Substitutions in a minibinder against a Mortierellaceae C2 domain-containing protein

The target is a C2 domain-containing protein from Mortierellaceae.

Target sequence: MRKVEVNVVKVRNLKRQHAFRGSNDPYVRIAPDRGLIHHWQKTNTIKDAGAEAEFDKQMTFEVKPDGNLLLEVKDSDLIHDDEIGRTKIPMSDVFETGAVECWYQIGEGSKYSGEVYLQMRAL

Starting minibinder: ERIPTTLGETADLRIELVRERGELYVEVFRRNPHVPADSEDAGRLARARVRDPSKIPALAERLAAQLAQ

Computed backbone of the complex, before any changes:
């Protein structure tokens, strides 16, 4: 296991979840991909965001050097949250190089639904 | 200071090797130059630090592949 620091910087081009409601209230949650139980850490929620939002939230995880982080962008609601999109973030380049920042595409299955910008540093 | 050197291009991407503050990075930009080149976030899609210069070509290919999807 190795430690990684992740800064969740911002999202863009988020798909609107419902044509009949207001804008998304997005947040990002991340967990190490460890099988059935996931320990999510999440950003604050940005109320009434359009297709983009900035978070600048730092998180720390322990992951296997060749492991992944699970990432989901969700639309917050009082009753239940809807998923805007998800992806897996590979850790191998982060641990090999020491620092990676990149736009990552998110989606619902094969449907593109936006992007998230992460800055990651091996600890 | 920031010292860029072009590593290569695809249809949509420009890839640079950048030395900055004693560190070496591979950076990937959108090839469309309509965004001002002097903005640090203008068009930059990815950045990875380089620890082993012999791995630069493979790292550049992986970053470009990540972004082309």
């Amino acid at each position: 296991m190795r430690k990684v620091e992740v800064n969740v910087v911002k999202v863009r081009n988020l798909k609107r979840q419902h044509a009949f409601r207001g804008s998304n209230d997005p947040y990002v949650r991340i967990a190490p991909d460890r099988g059935l139980i996931h320990h999510w850490q999440k950003t604050n929620t940005i109320k009434d965001a359009g297709a983009e939002a900035e978070f600048d939230k730092q998180m720390t995880f322990e992951v296997k050097p060749d492991g992944n982080l699970l990432l989901e962008v969700k639309d917050s609601d009082l009753i239940h949250d809807d998923e805007i999109g998800r992806t897996k973030i590979p850790m191998s380049d982060v641990f090999e190089t020491g620092a990676v920042e990149c736009w990552y595409q998110i989606g619902e299955g094969s449907k593109y639904s936006g992007e998230v910008y992460l800055q990651m540093r091996a600890l | 200071e920031r010292i860029p050197t072009t590593l290569g291009e695809t249809a949509d991407l420009r890839i640079e090797l950048v030395r900055e503050r004693g560190e070496l990075y591979v950076e990937v930009f959108r090839r469309n130059p309509h965004v001002p080149a002097d903005s640090e976030d203008a068009g930059r899609l990815a950045r990875a630090r380089v620890r082993d210069p012999s791995k630069i070509p493979a790292l550049a290919e992986r970053l470009a592949a990540q972004l082309a999807q």

All structures here are computed, as is every judgment of whether a substitution strengthens, weakens or preserves binding; nothing was measured.

Step 1. With R44L, L45M, R47Q and R62N, the binder is predicted to fall far short of the starting design. No reliable pose emerges, so only the old contacts can guide us. The binder's strand residue R44 forms a salt bridge with target E101, R47 lies against the same glutamate, and R62, on the helix, bridges to target D93 and E96. Removing three positive charges from this acidic surface is a plausible cause, though L45, which rests on target W103, changes too.

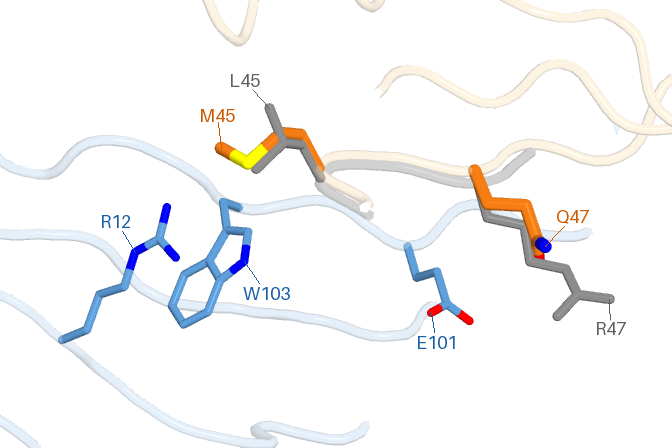
L45M and R47Q near target R12, E101 and W103, with old side chains in gray, new ones in orange and target residues in blue. Dashes in these pictures mark polar contacts in a single prediction; only those that persist from model to model count as bonds in the text.

Step 2. After L45H, L59R, R62I and L67M, the model shows a large loss in affinity. The three binder leucines make nonpolar contacts: L45 with target W103, L59 with T97, and L67 with C102 and W103. Two become polar or charged, while isoleucine cannot replace the salt bridges of R62. The complex is too uncertain to say which matters most.

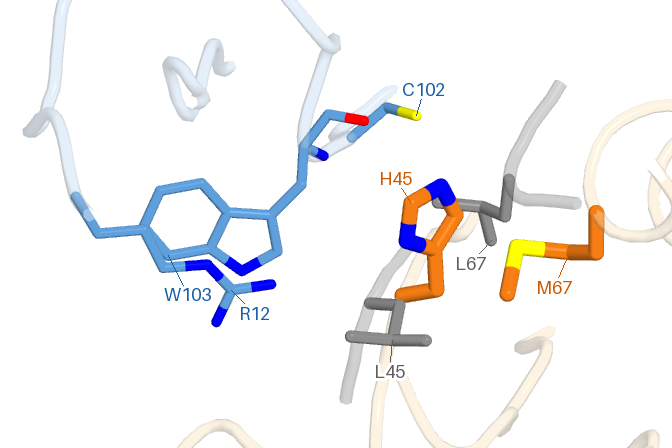
L45H and L67M beside target R12, C102 and W103.

Step 3. Swapped in together, R44L, L45R, A48P and Q66T severely impair predicted binding and leave the binder's placement unresolved. Its strand normally pairs with a target strand, through backbone hydrogen bonds from residues 45, 47 and 49 to target W103, E101 and A99. Proline at 48 could distort that stretch. The R44 salt bridge and the side chain that rests on target Y104, Q66, are also removed.

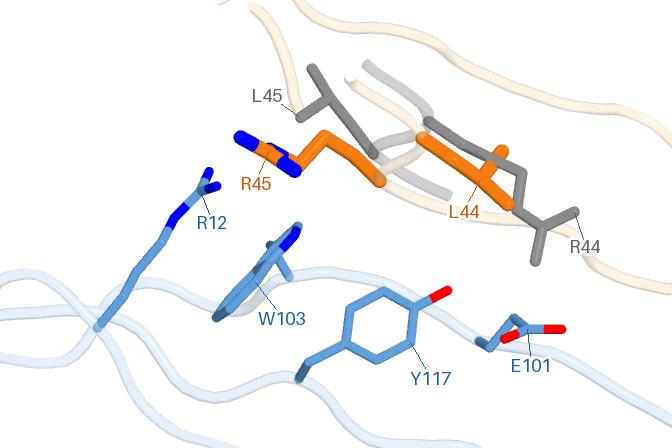
L45R and R44L, laid onto the earlier pose, with target R12, E101, W103 and Y117.

Step 4. Carrying R30M, R47F, A48H and R51K, the binder is expected to underperform the starting design badly, and it has no dependable pose. Binder R30 sits near target R12, so methionine should remove a repulsion. However, phenylalanine at 47 offers target E101 no countercharge, and histidine may be too large where A48 just grazes target T97, A99 and V100.

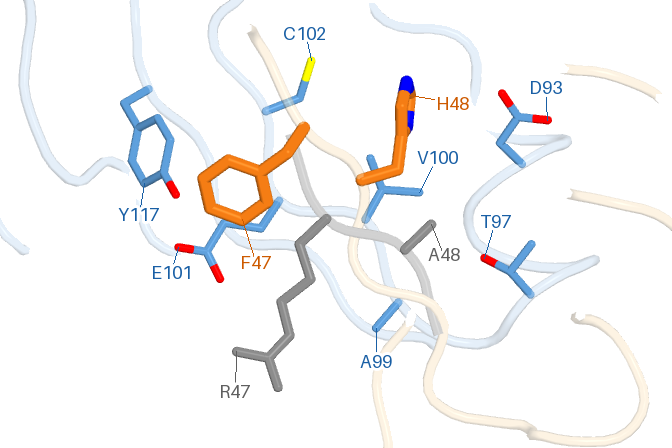
R47F and A48H among target T97, A99, V100, E101 and C102.

Step 5. A46V, R49K, R51Q and K55T bring a steep drop in computed affinity. In the starting design, binder A46 touches target C102, R49 pairs with the backbone of A99, R51 leans on T97, and K55 forms a salt bridge with E96. Threonine cannot keep that bridge, but without a trustworthy model the four effects cannot be separated.

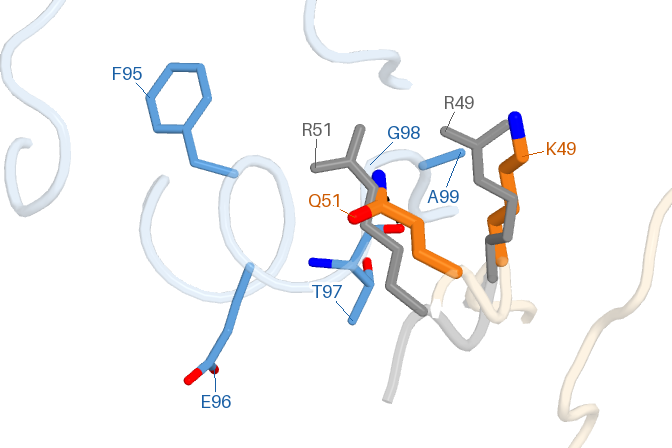
R49K and R51Q near target E96, T97, G98 and A99.

Step 6. Introducing N32F, L45F, A46M and R51Q greatly boosts predicted binding, and this becomes the working design. Binder F45 keeps its backbone pairing with target W103, while its ring now lies against Y117. M46 covers target C102 with a longer, flexible nonpolar side chain, and Q51 adds a hydrogen bond to the backbone of T97. F32 only brushes target R12, which picks up a salt bridge from binder D41 and is no longer close to binder R30. The R44–E101 and K55–E96 bridges disappear, so neither seems essential. Better packing along the paired strands is a reasonable explanation, though no single substitution can take the credit.

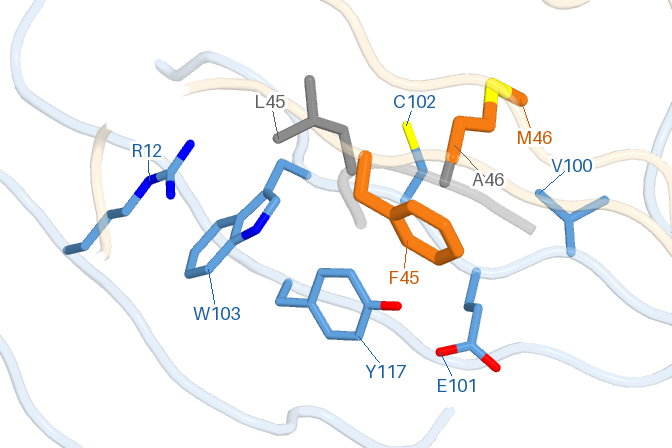
L45F and A46M with target E101, C102, W103 and Y117.

Step 7. With G43F alone, the binder is predicted to underperform the working design. Binder residue 43 makes a backbone hydrogen bond to target R12 as either glycine or phenylalanine, and the ring finds no target partner. Nearby, binder F32 settles against target Y112 and E115, while binder E40 loses its backbone hydrogen bond to R12. These mixed changes do not clearly explain the decline.

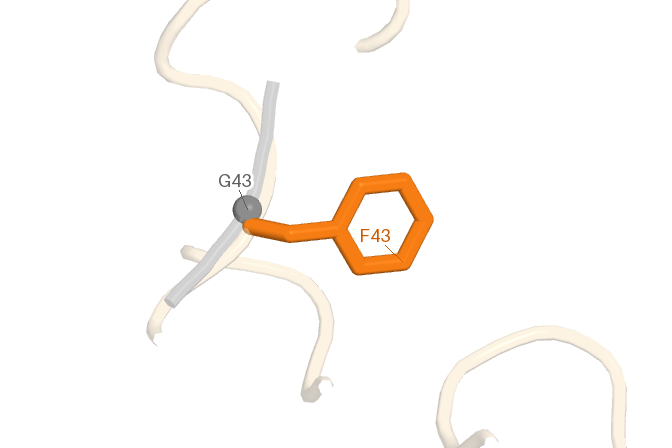
G43F, with no target residue near enough to be drawn.

Step 8. After F32H, D41G, R47Y and Q51F, expected affinity is far below that of the working design, and no convincing complex forms. Three polar interactions lose their side chains: the salt bridges from binder D41 to target R12 and from binder R47 to target E101, and the hydrogen bond from Q51 to target T97. Neither glycine nor these aromatic rings are likely to replace them.

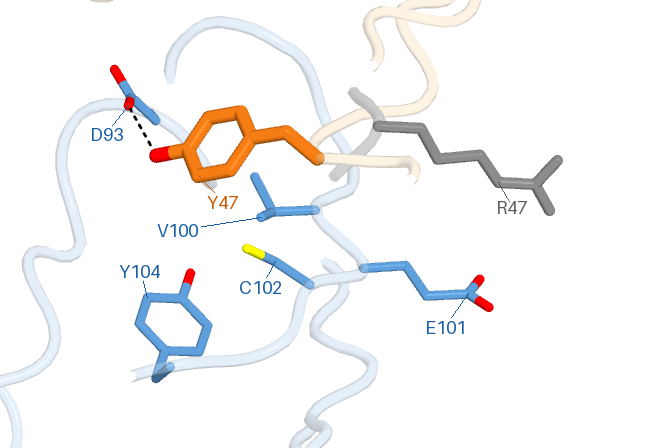
R47Y near target V100, E101 and C102.

Step 9. Placed in the working design, R44I, F45M and R62L sharply weaken modelled binding, leaving the pose uncertain. Binder R44 lies on target W103 and Q105 and now bridges to E115, while R62 still serves D93 and E96. Hydrophobic replacements would leave those carboxylates without these partners, and methionine gives up the ring that meets target Y117.

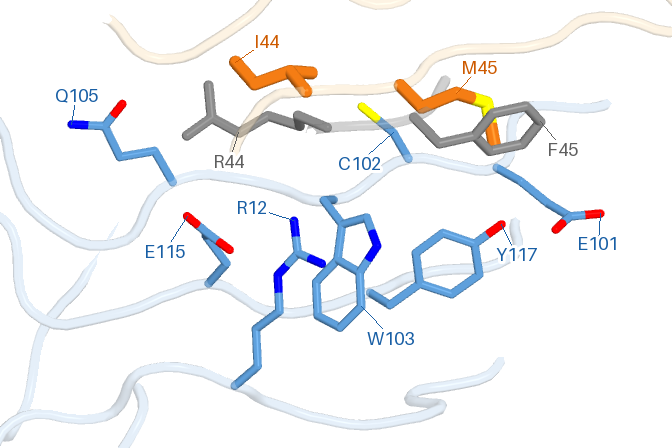
R44I and F45M with target W103, Q105, E115 and Y117.

Step 10. With only A11P, the binder is computed to perform far worse than the working design. This binder loop position makes no lasting contact with the target as either residue. Proline restricts the backbone and could act through the binder's own fold, but the contacts do not account for the result.

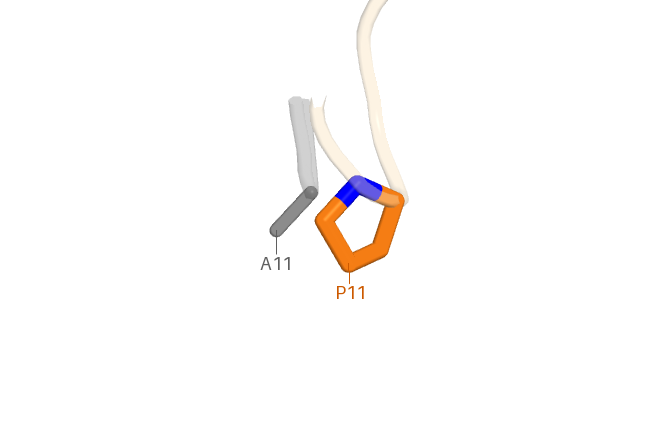
A11P, with no target residue close enough to show.

Step 11. F29R, M46V, A48V and Q51R lead to a large predicted loss in affinity, with no settled pose. Binder M46 and A48 lie on the same face of the strand, against target C102 and T97. Valine shortens one and widens the other, which may spoil the fit. The substitution at 51 also removes the glutamine that bonds to T97, while F29, which makes no stable target contact, could matter through the fold.

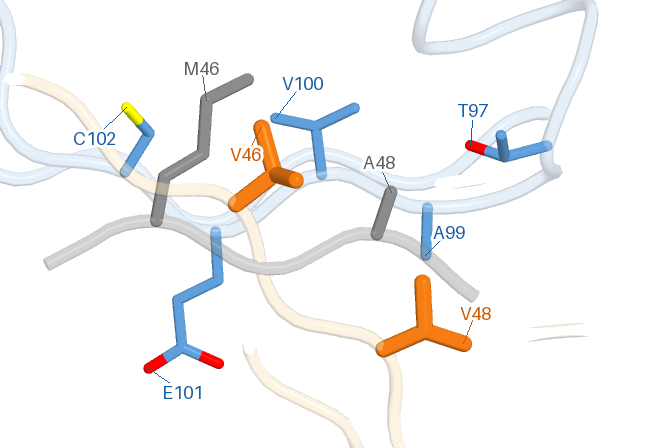
A48V and M46V beside target T97, V100 and C102.

Step 12. Together, D41Y, M46Y and A48F strongly impair computed binding. The model cannot place the binder with any certainty. Two rigid rings at binder positions 46 and 48 may crowd target C102 and T97 and hold the strands apart, and tyrosine at 41 forfeits the salt bridge to target R12.

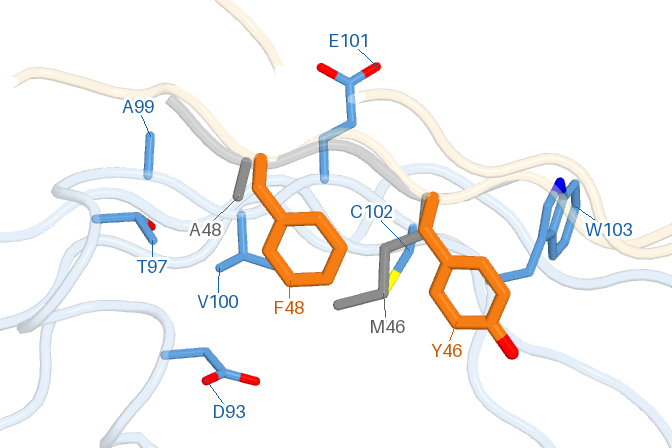
A48F and M46Y among target T97, V100, C102 and W103.

Step 13. Bearing I15M, F45Y, M46V and A48V, the binder is predicted to trail the working design by a wide margin, again without a reliable pose. The valine pair from step 11 recurs with different companions, which adds to the suspicion that it fits poorly against target C102 and T97. That leaves open the effects of the added hydroxyl at binder position 45 and of I15M, which lies off the interface.

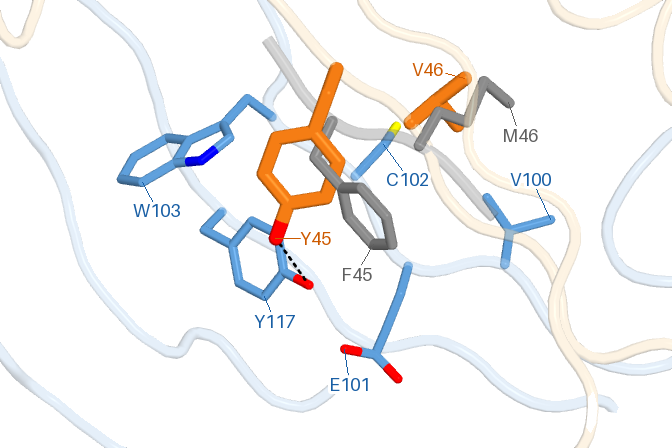
F45Y and M46V near target C102, W103 and Y117.

Step 14. After F45H, M46G, R49H and R62Y, the binder shows much lower predicted affinity, in a shifted pose. Its H45 and H49 keep their backbone pairing, but H45 lies on target C102 and W103 instead of Y117, and G46 scarcely reaches C102. Y62 packs against and hydrogen-bonds to target P90 and Y104, yet gives up the salt bridges to D93 and E96. The new contacts, even with the R44–E101 and K55–E96 bridges restored, apparently do not repay what is lost.

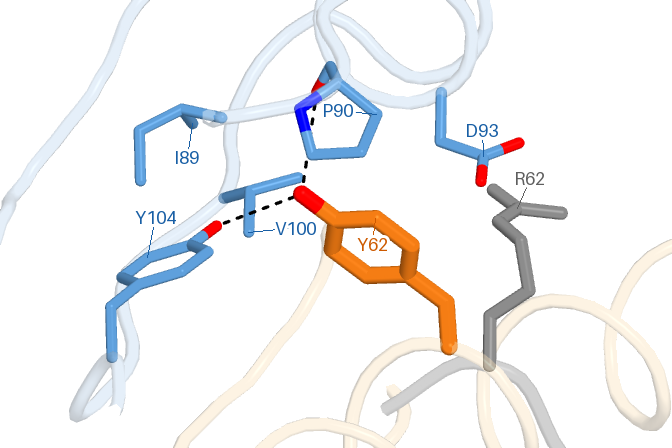
R62Y with target P90, D93 and Y104, the old binder laid onto the new pose.

Step 15. Swapped into the working design, A11P, F29H and F32N improve predicted binding, and all three are carried forward. Where F32 only brushed target R12, the restored asparagine hydrogen-bonds to target E115. Binder H34 now lies on target Y112 and bonds to Q105, and D41 sits more closely against R12. A better-seated loop may explain the gain, although P11 and H29, which make no lasting target contact, could contribute indirectly. Since A11P alone was so costly in step 10, its effect appears to depend on its companions.

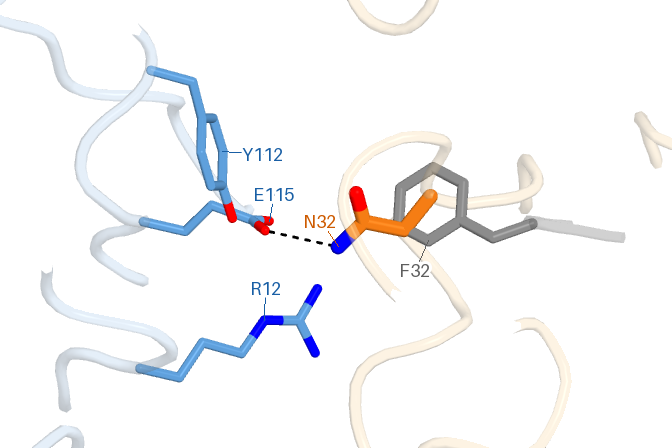
F32N with target R12, Y112 and E115.

Step 16. With E40R, R62A, Q66S and L67N, the binder is expected to do far worse than the working design, and its position is poorly defined. Binder E40 has no regular target partner, and L67 only grazes C102 and W103. The likelier cost is at target D93 and E96, since alanine removes the R62 salt bridges and serine may be too short to keep the hydrogen bond from Q66 to D93.

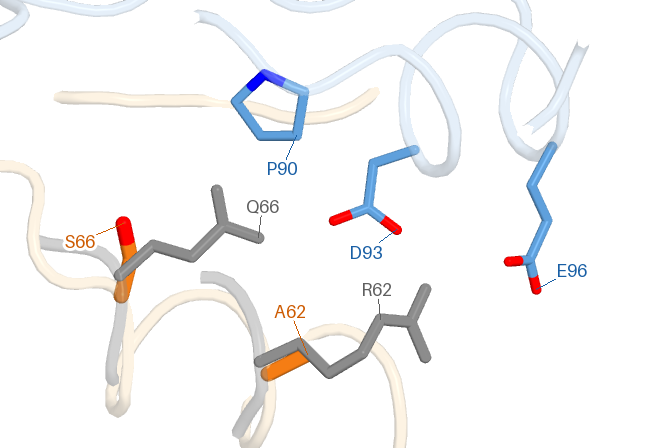
Q66S and R62A, laid onto the earlier pose, with target P90, D93 and E96.

Step 17. M46A, R47Q and Q66D produce a large fall in computed affinity. The binder moves to a different site, with its Q47 against target H38 and W40 and its D66 against H39. Presumably the original site is disfavored once the cover over target C102 shrinks, E101 loses its salt bridge and a negative charge is placed near D93.

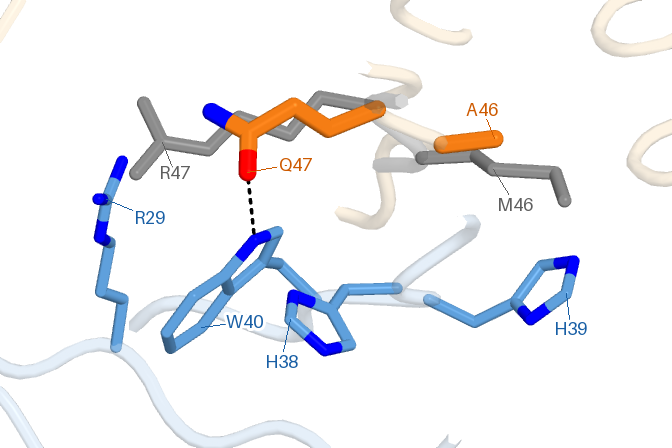
R47Q and M46A near target H38, H39 and W40, the old binder laid onto the new pose.

Step 18. On its own, R47H severely weakens predicted binding, and no credible pose remains. Binder R47 pairs with the backbone of target E101, lies along its side chain and forms a salt bridge with it. Histidine could in principle keep the backbone bonds, but it is shorter and mostly uncharged. This points to the arginine side chain itself, consistent with the losses whenever glutamine, phenylalanine or tyrosine stood here.

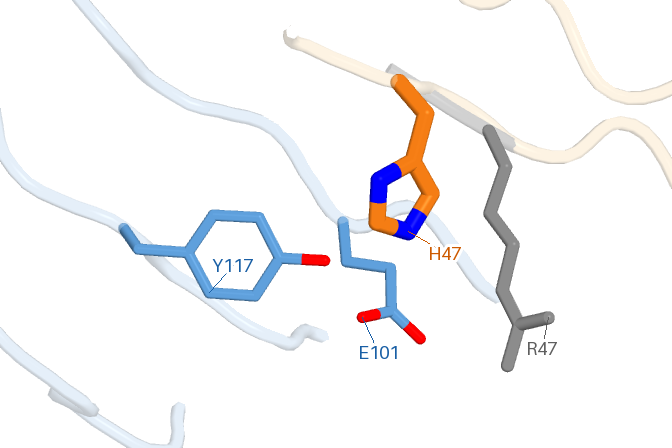
R47H, laid onto the earlier pose, with target E101 and Y117.

Step 19. With G43F, the binder is predicted to outperform the working design, and the substitution is kept. The backbone hydrogen bond to target R12 persists, and the ring again makes no target contact. Neighboring binder R44 gains packing against target W103 and E115, while H34 loses its bond to Q105. The same substitution hurt in step 7, before positions 11, 29 and 32 changed, so its effect is probably indirect and dependent on the surrounding binder structure.

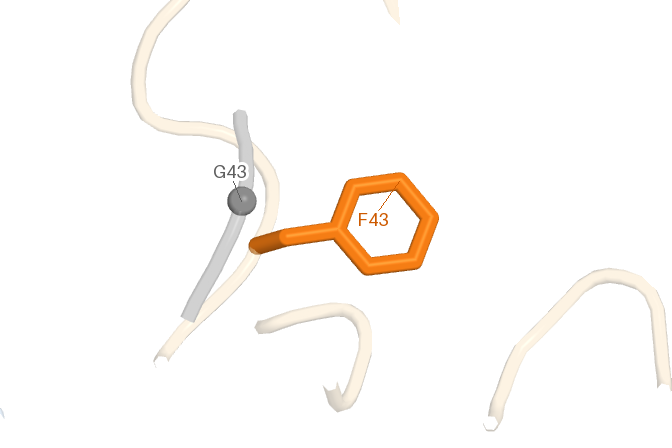
G43F, with no target residue within drawing range.

The design from step 19 is the best of the run, predicted to bind far better than the start and with a confidently modelled interface. It carries A11P, F29H, G43F, L45F, A46M and R51Q.

Final sequence: ERIPTTLGETPDLRIELVRERGELYVEVHRRNPHVPADSEDAFRFMRARVQDPSKIPALAERLAAQLAQ

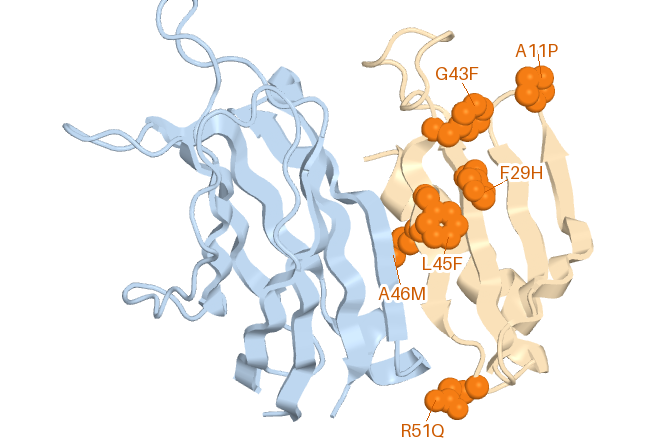
The final complex, with the target in pale blue, the binder in pale orange and side chains that differ from the start as orange spheres.

For this target, the predictions favor a binder strand whose residues 45, 47 and 49 pair with the backbone of target W103, E101 and A99. The clearest side-chain preference is arginine at 47, with its reach and charge toward E101. Support for the other strand-side preferences comes from combined substitutions: phenylalanine at 45 against target Y117, methionine at 46 over C102, a small alanine at 48 beside T97, and glutamine at 51 bonding to the T97 backbone.

Around that strand, the models favor binder R62 facing target D93 and E96, R44 lying on W103 and E115, and helix residues L59 and Q66 resting on T97 and Y104. In the loop, they favor D41 opposite target R12, N32 bonding to E115 and H34 against Y112. They argue against stripping the arginines that face the acidic residues, enlarging position 48, or trading M46 for a short or aromatic side chain. P11 and F43 help, if at all, only in context, and should not be assumed to transfer to another design.